Side-chain swaps in a minibinder against a Bacillaceae acylphosphatase

The starting design is an 86-residue helical minibinder that lays its second and third helices against an acylphosphatase from Bacillaceae. All structures and effects on binding described here are computed, not measured.

Target sequence: MPRYDITVTGRVQGVGFRYFAQLEAKQRELTGWVKNEDDGSVRMEAEGKEEALNNFIRALAQARYPAEVDDIIPLTIESVETESDFRIIH

Starting design: MLEELLKKFYEKLKKKGKEEDASVILFALEYLLEYLKKGDISKFKFAIELFEEAFKDADEEDKEDVKEILKKMKEMYKEEVKKQEQ

A model of the two together, with the target as the first chain:
């Protein structure tokens, strides 16, 4: 199954965005992780069916206040296939 | 009323300087408003799951508020699901 490295910029840290991303990913049976980066972005890796990944990215772009997404930059990466969850990394 | 409980807890969290926890309340409220506007019951369920996940390890001082809010959210969710079945 495809795996994406996703960088999200905007007002996305300190606003509950990682919890939102985790739930959206779990609802779509995606595996991977999400974390805050030192530059203010949120970085994640998500793996699953291509349609679910595309819908997940669309959902991230529509995050509600207090989050405000400016850009989403997905890159295809090598699949891992051994993950069973979508975790918040601190 | 659920909205009032959420707003009161939001204010308490703000006074304690728990800004990200308070932001989770705003996220949950936005999903509840989406449900009220469009009738998509999955948005109500998502708001509950978001709140529960964010506060599962709540500080002792917040645990009573968290329990009260979750109870009310789940009660209202059950009532709304019942309406769909009738």
């Amino acid at each position: 199954m495809p795996r994406y490295d996703i960088t999200v910029t905007g007002r996305v840290q300190g606003v509950g965005f990682r919890y939102f991303a985790q739930l959206e990913a779990k609802q779509r049976e995606l595996t991977g992780w999400v974390k805050n980066e030192d530059d203010g972005s949120v970085r994640m890796e998500a793996e699953g069916k291509e349609e679910a990944l595309n819908n997940f990215i669309r959902a991230l772009a529509q995050a509600r206040y207090p989050a405000e997404v400016d850009d989403i930059i997905p890159l295809t990466i090598e699949s891992v296939e051994t993950e069973s969850d979508f975790r918040i990394i601190h | 009323m659920l909205e009032e409980l959420l707003k009161k807890f939001y204010e308490k969290l703000k006074k304690k300087g728990k800004e990200e926890d308070a932001s989770v309340i705003l996220f949950a409220l936005e999903y509840l408003l989406e449900y009220l506007k469009k009738g998509d019951i999955s948005k109500f369920k998502f708001a509950i799951e978001l709140f529960e996940e964010a506060f599962k390890d709540a500080d002792e001082e917040d645990k009573e508020d968290v329990k009260e809010i979750l109870k009310k959210m789940k009660e209202m969710y059950k009532e709304e699901v019942k309406k769909q079945e009738q």

Binder helix 2 spans two target loops. At the first, binder E20 touches G14, hydrogen bonds to the G16 backbone and forms a salt bridge with R18, while binder S23 rests on V15. At the second, binder L26 meets Y65 and P66, and binder E30 and E34 engage R64. Binder F27 lies between the loops, against G16, F20, P66 and A67. A target helix running from F17 to Q27 receives binder Y31 and, from helix 3, F46, E49, L50, E53 and A54. This design is the first baseline, and all swaps are in the binder.

(1) Swapping V to S at position 24, L to E at position 26 and E to Q at position 53 is predicted to diminish binding sharply. The mutant has no reliable placement on the target. Binder L26 normally covers target Y65 and P66, so a charge against these rings is a plausible cost, although the other swaps may contribute.

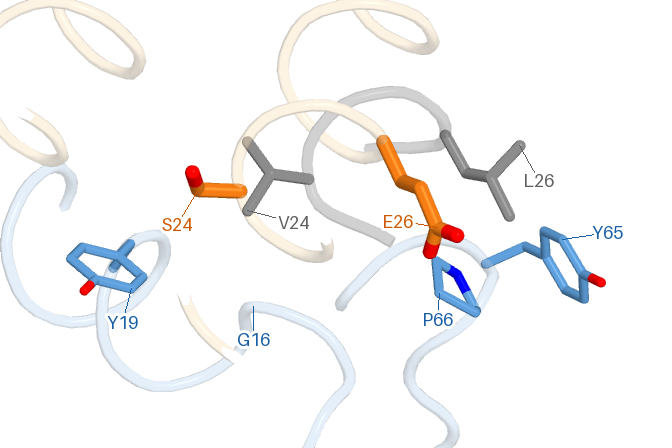
L to E at position 26 and V to S at position 24 near target G16, Y19, Y65 and P66, with old side chains gray, new ones orange and target residues blue. Throughout, dashed lines are the polar contacts of just the one model drawn; the description keeps to bonds found in a majority of the models.

(2) The next mutant carries E to Q at position 20, E to D at position 49 and E to R at position 53. Predicted binding is greatly diminished, and the docking is uncertain. Glutamine can still hydrogen bond, but it lacks the charge that pairs binder E20 with target R18, which may explain part of the loss.

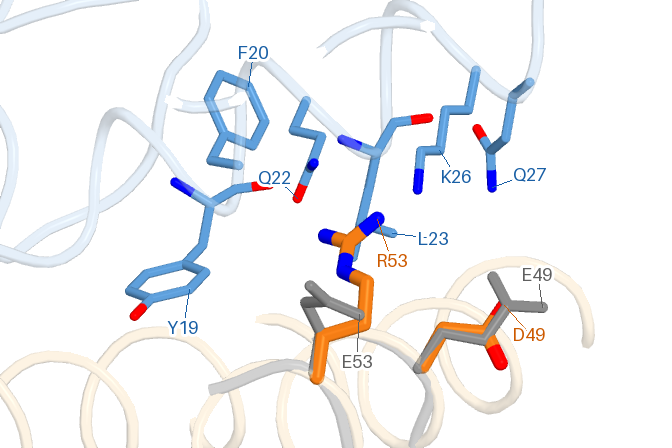
E to R at position 53 and E to D at position 49, overlaid on the baseline pose near target Y19, Q22, L23 and K26.

(3) Together, E to K at position 20, L to G at position 32 and E to G at position 53 are predicted to diminish binding severely. No dependable complex emerges. Lysine probably repels target R18, and the glycines may destabilize both binding helices, even though binder L32 has no lasting target contact.

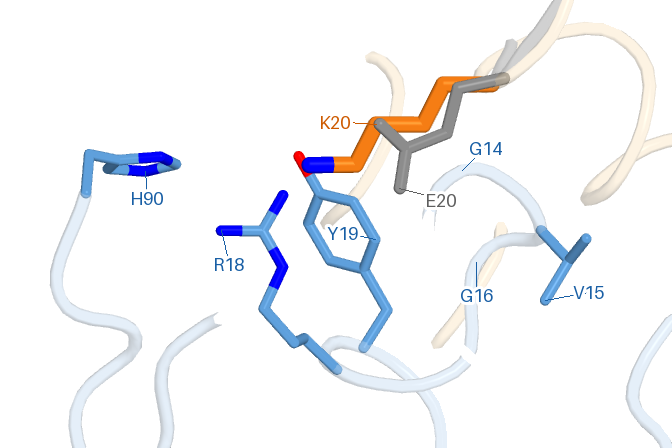
E to K at position 20, overlaid on the baseline pose beside target G14, V15, G16 and R18.

(4) With E to D at position 20, F to Y at position 46 and E to M at position 53, predicted binding is essentially unchanged. Binder D20 keeps the salt bridge to target R18 and hydrogen bonds to the V15 and G16 backbone, suggesting that a shorter acid serves here too. Binder Y46 retains target L23 and Q27 but gives up F20 and E24, while M53 trades target Y19 for Q22 and L23. Gains and losses may cancel, and the starting design remains the baseline.

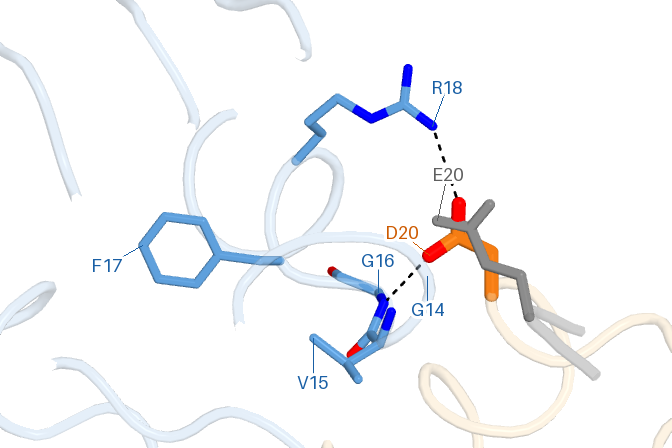
E to D at position 20 with target residues G14 through R18.

(5) Changing S to I at position 23, Y to E at position 31 and F to M at position 46 is predicted to diminish binding greatly, leaving the binder's position unresolved. The rings of binder Y31 and F46 both lie against target F20 in the baseline. Their removal may uncover that hydrophobic surface, while isoleucine may crowd target V15.

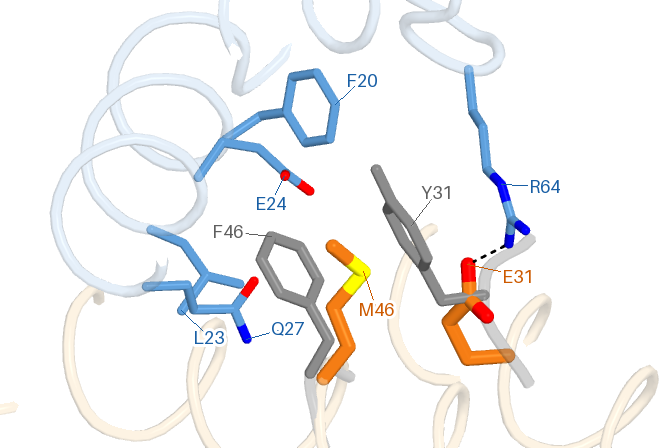
F to M at position 46 and Y to E at position 31 near target F20, L23, E24, Q27 and R64.

(6) This mutant combines S to D at position 23, Y to Q at position 31 and K to L at position 45. Binding is predicted to diminish steeply, and no clear bound arrangement appears. Aspartate would put a charge beside nonpolar target V15, and glutamine offers no ring to target F20; either could be costly.

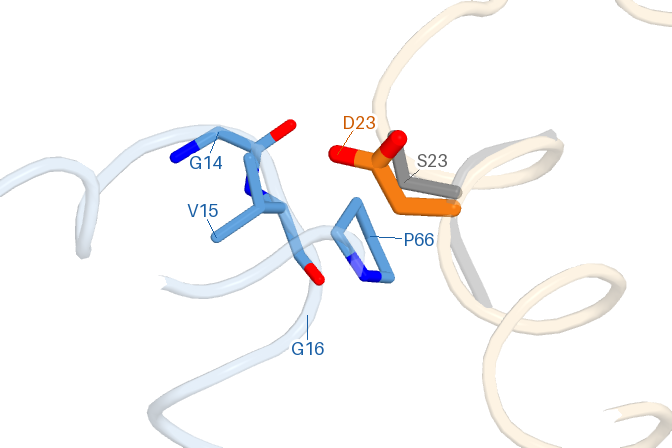
S to D at position 23, superimposed on the baseline pose with target G14, V15, G16 and P66.

(7) The swaps E to K at position 20, F to L at position 46 and L to G at position 70 are predicted to diminish binding heavily. The binder cannot be placed with confidence. Lysine again would face target R18 with a like charge, and glycine in helix 4, outside the interface, may weaken the fold.

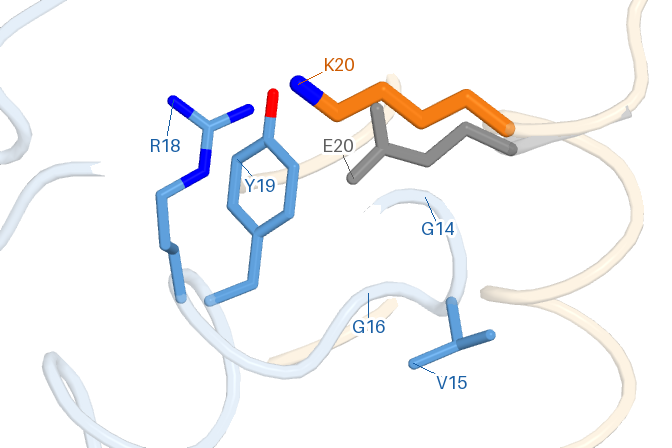
E to K at position 20, superimposed on the baseline pose near target G14, G16, R18 and Y19.

(8) For E to H at position 20, E to Y at position 34 and E to H at position 53, the prediction is strongly diminished binding, without a settled pose. The swaps remove the acids that pair with target R18 and R64, so lost charge complementarity along helix 2 is a likely cause.

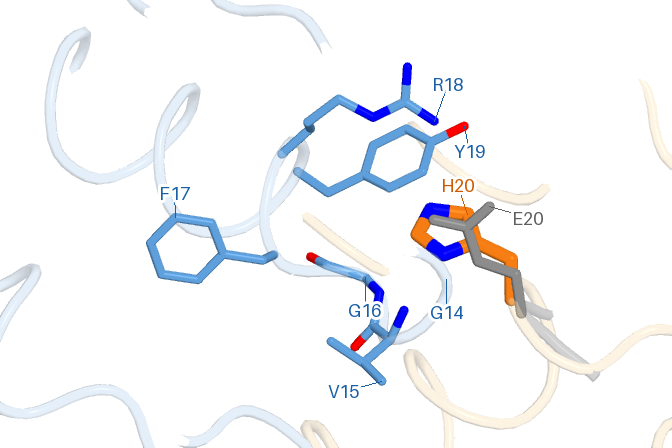
E to H at position 20, overlaid on the baseline pose with target residues G14 through Y19.

(9) A mutant with E to R at position 19, F to N at position 27 and E to D at position 34 is predicted to diminish binding drastically. Its docking is unreliable. A small, polar asparagine probably cannot fill the space that binder F27 occupies between the target loops, and aspartate may fall short of target R64.

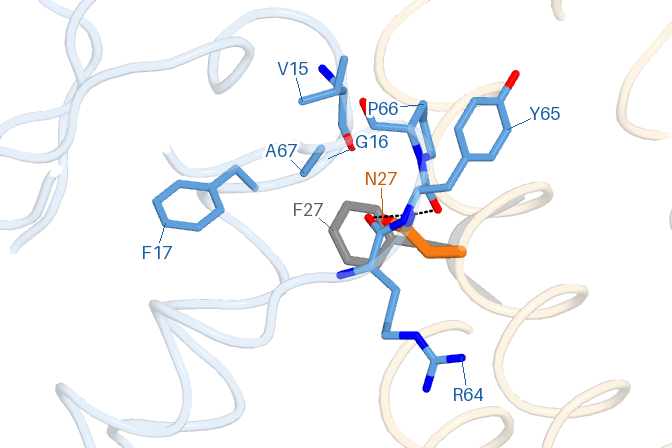
F to N at position 27 among target V15, G16, F17, P66 and A67.

(10) Swapping F to W at position 27, F to N at position 46 and E to A at position 53 is predicted to boost binding greatly. Binder W27 keeps the contacts of phenylalanine, reaches target F17 and A63, and hydrogen bonds to the V15 backbone. Its larger ring and NH donor appear well suited to a site lined by both nonpolar side chains and exposed backbone. Binder N46 stays on target L23 and hydrogen bonds to Q27, while A53 only grazes target Y19 and Q22. Binder Y31 gains target L23, and the salt bridge to R64 passes from binder E34 to E30. No swap is tested alone, so the gain belongs to the set, and all three enter the baseline.

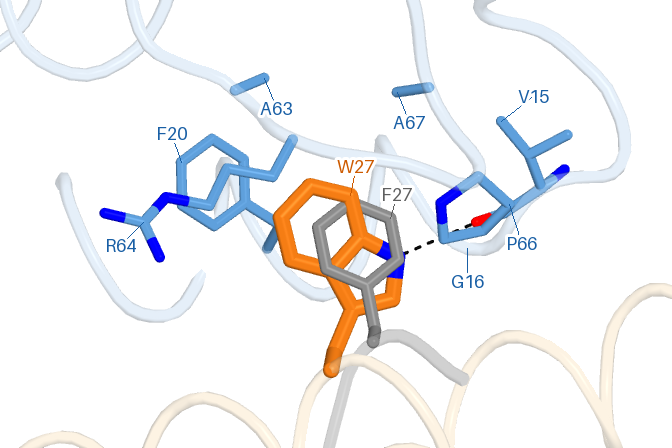
F to W at position 27 among target V15, G16, F20, A63, P66 and A67.

(11) On this baseline, E to Y at position 20, S to K at position 23 and L to V at position 50 are predicted to diminish binding sharply. No trustworthy pose results. Tyrosine cannot replace the salt bridge to target R18, and lysine may be too large where binder S23 fits against target V15 and P66.

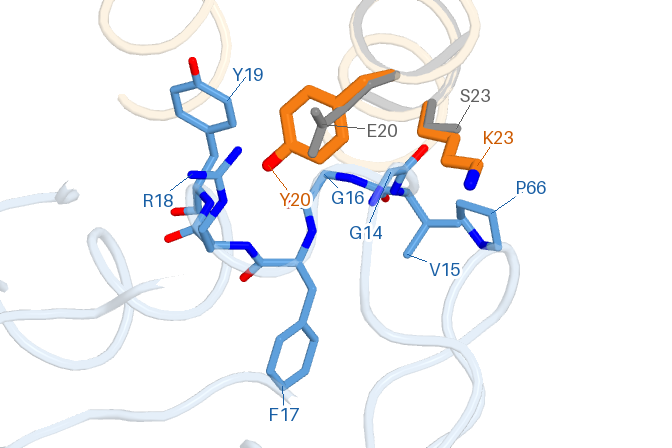
E to Y at position 20 and S to K at position 23, overlaid on the baseline pose near target V15, G16, R18 and P66.

(12) The next swaps are E to S at position 20, S to T at position 23 and E to N at position 49. Predicted binding is far diminished, and the complex is poorly defined. Serine lacks the charge and reach to pair with target R18. That loss could suffice, so the effect of threonine beside target V15 remains open.

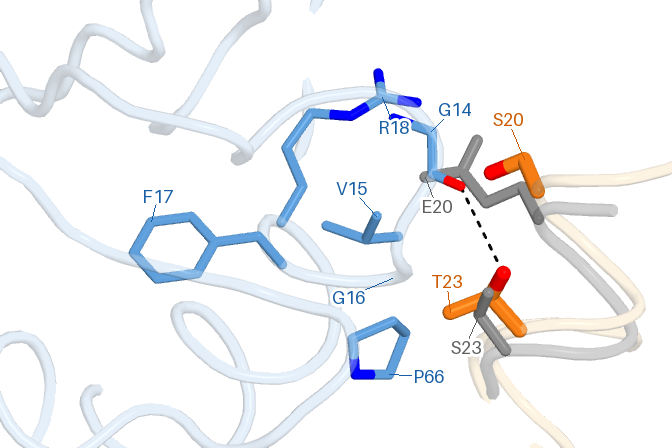
E to S at position 20 and S to T at position 23 beside target G14, V15, G16, R18 and P66.

(13) Combining N to S at position 46, E to R at position 49 and L to V at position 50 is predicted to diminish binding. Binder S46 keeps the hydrogen bond to target Q27 but loses L23. Binder R49 and V50 still touch target L23 and Y19, respectively. The smaller side chains at positions 46 and 50 may cover the target helix less fully, and the baseline stands.

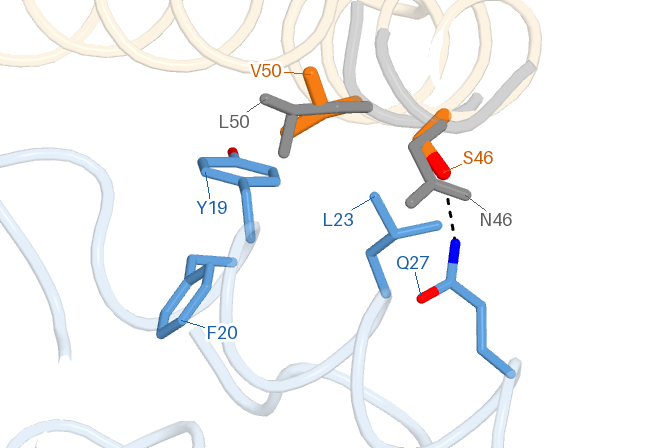
L to V at position 50 and N to S at position 46 facing target Y19, F20, L23 and Q27.

(14) With E to H at position 20, L to F at position 26 and N to H at position 46, binding is predicted to diminish severely. The mutant finds no convincing placement. Loss of the acid facing target R18 is again a likely factor, which obscures whether phenylalanine fits against target Y65 and P66.

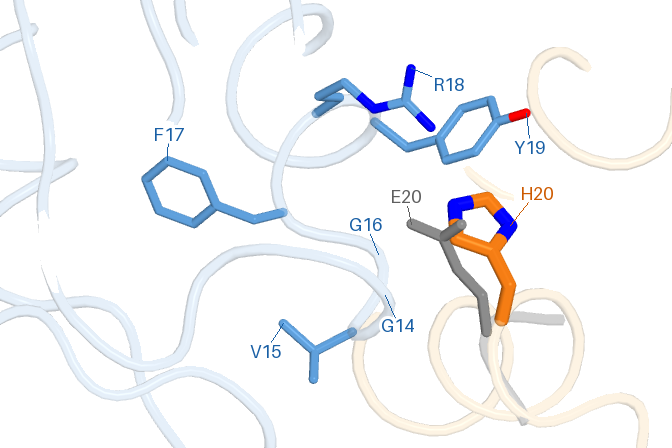
E to H at position 20, superimposed on the baseline pose beside target residues G14 through Y19.

(15) Changing E to G at position 30, L to I at position 50 and D to E at position 59 is predicted to boost binding. Binder I50 touches target F20 as well as Y19, so its branching may fit this aromatic pair better. Binder G30 only brushes target R64, but binder E34 resumes the salt bridge, perhaps offsetting the loss. Loop residue E59 makes no persistent contact. Binder S23 loses target P66, and Y31 loses target F20 and a hydrogen bond to E24, so the contacts explain the gain only partly. All three swaps are carried forward.

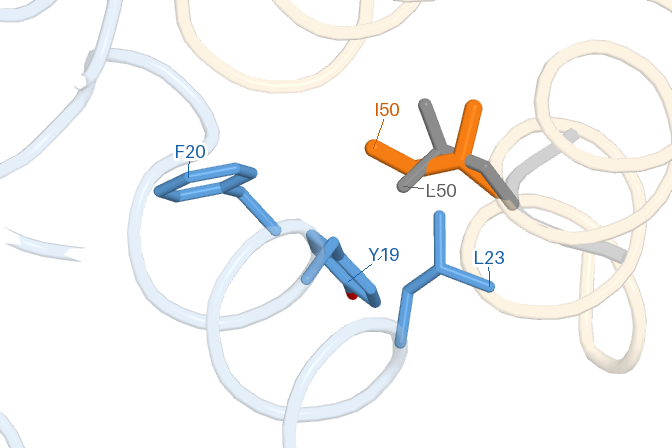
L to I at position 50 facing target Y19, F20 and L23.

(16) This mutant carries K to Q at position 16, L to I at position 26 and A to L at position 53, which together are predicted to boost binding. Where alanine hardly reaches the target, binder L53 lies against Q22, L23 and K26, plausibly adding nonpolar contact along their side chains. Binder I26 touches target Y65 and P66, whereas the baseline leucine meets only P66. Binder E49 gains a hydrogen bond to target Q27, and Q16 stays outside the interface. The contributions cannot be separated, and all three swaps are kept.

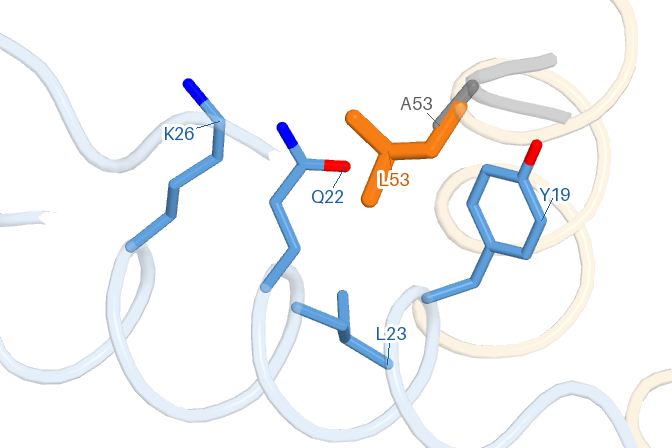
A to L at position 53 facing target Y19, Q22, L23 and K26.

The best design is mutant 16, which also inherits the swaps of mutants 10 and 15. Its interface is confidently modelled, and its predicted binding is far above that of the starting design.

Final design: MLEELLKKFYEKLKKQGKEEDASVIIWALGYLLEYLKKGDISKFKNAIEIFELAFKDAEEEDKEDVKEILKKMKEMYKEEVKKQEQ

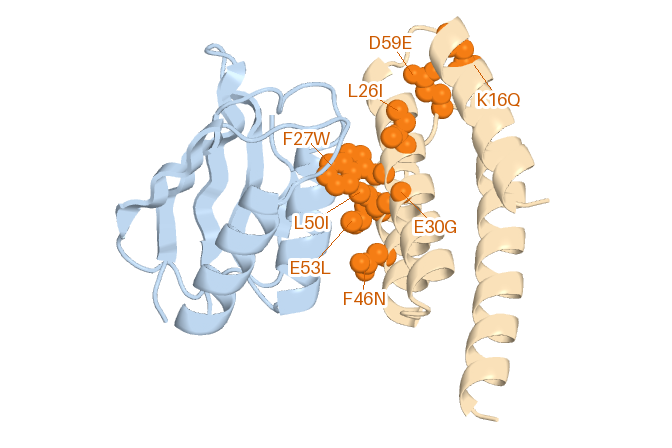
The whole final complex, with the target pale blue, the binder pale orange and side chains that differ from the start as orange spheres.

At the target loops, the predictions favor an acid at binder position 20 to engage target R18 and the G16 backbone. Glutamate or aspartate serves, whereas every mutant without that acid fares much worse. They also favor tryptophan at position 27 between the loops, a small serine at 23 against target V15, and an aliphatic residue at 26 on target Y65 and P66. Tyrosine at 31 and an acid within reach of target R64, supplied by position 34 in the final design, complete this face.

Along the target helix, the predictions favor isoleucine at binder position 50 on target Y19 and F20, and leucine at 53 on Q22, L23 and K26. Asparagine at 46 and glutamate at 49 both rest on target L23 and hydrogen bond to Q27.

The choices that accompany predicted losses include larger or charged residues at 23, a charge at 26, removal of the ring at 27 or 31, and valine at 50. Because every mutant carries several swaps, these preferences are inferences from combinations.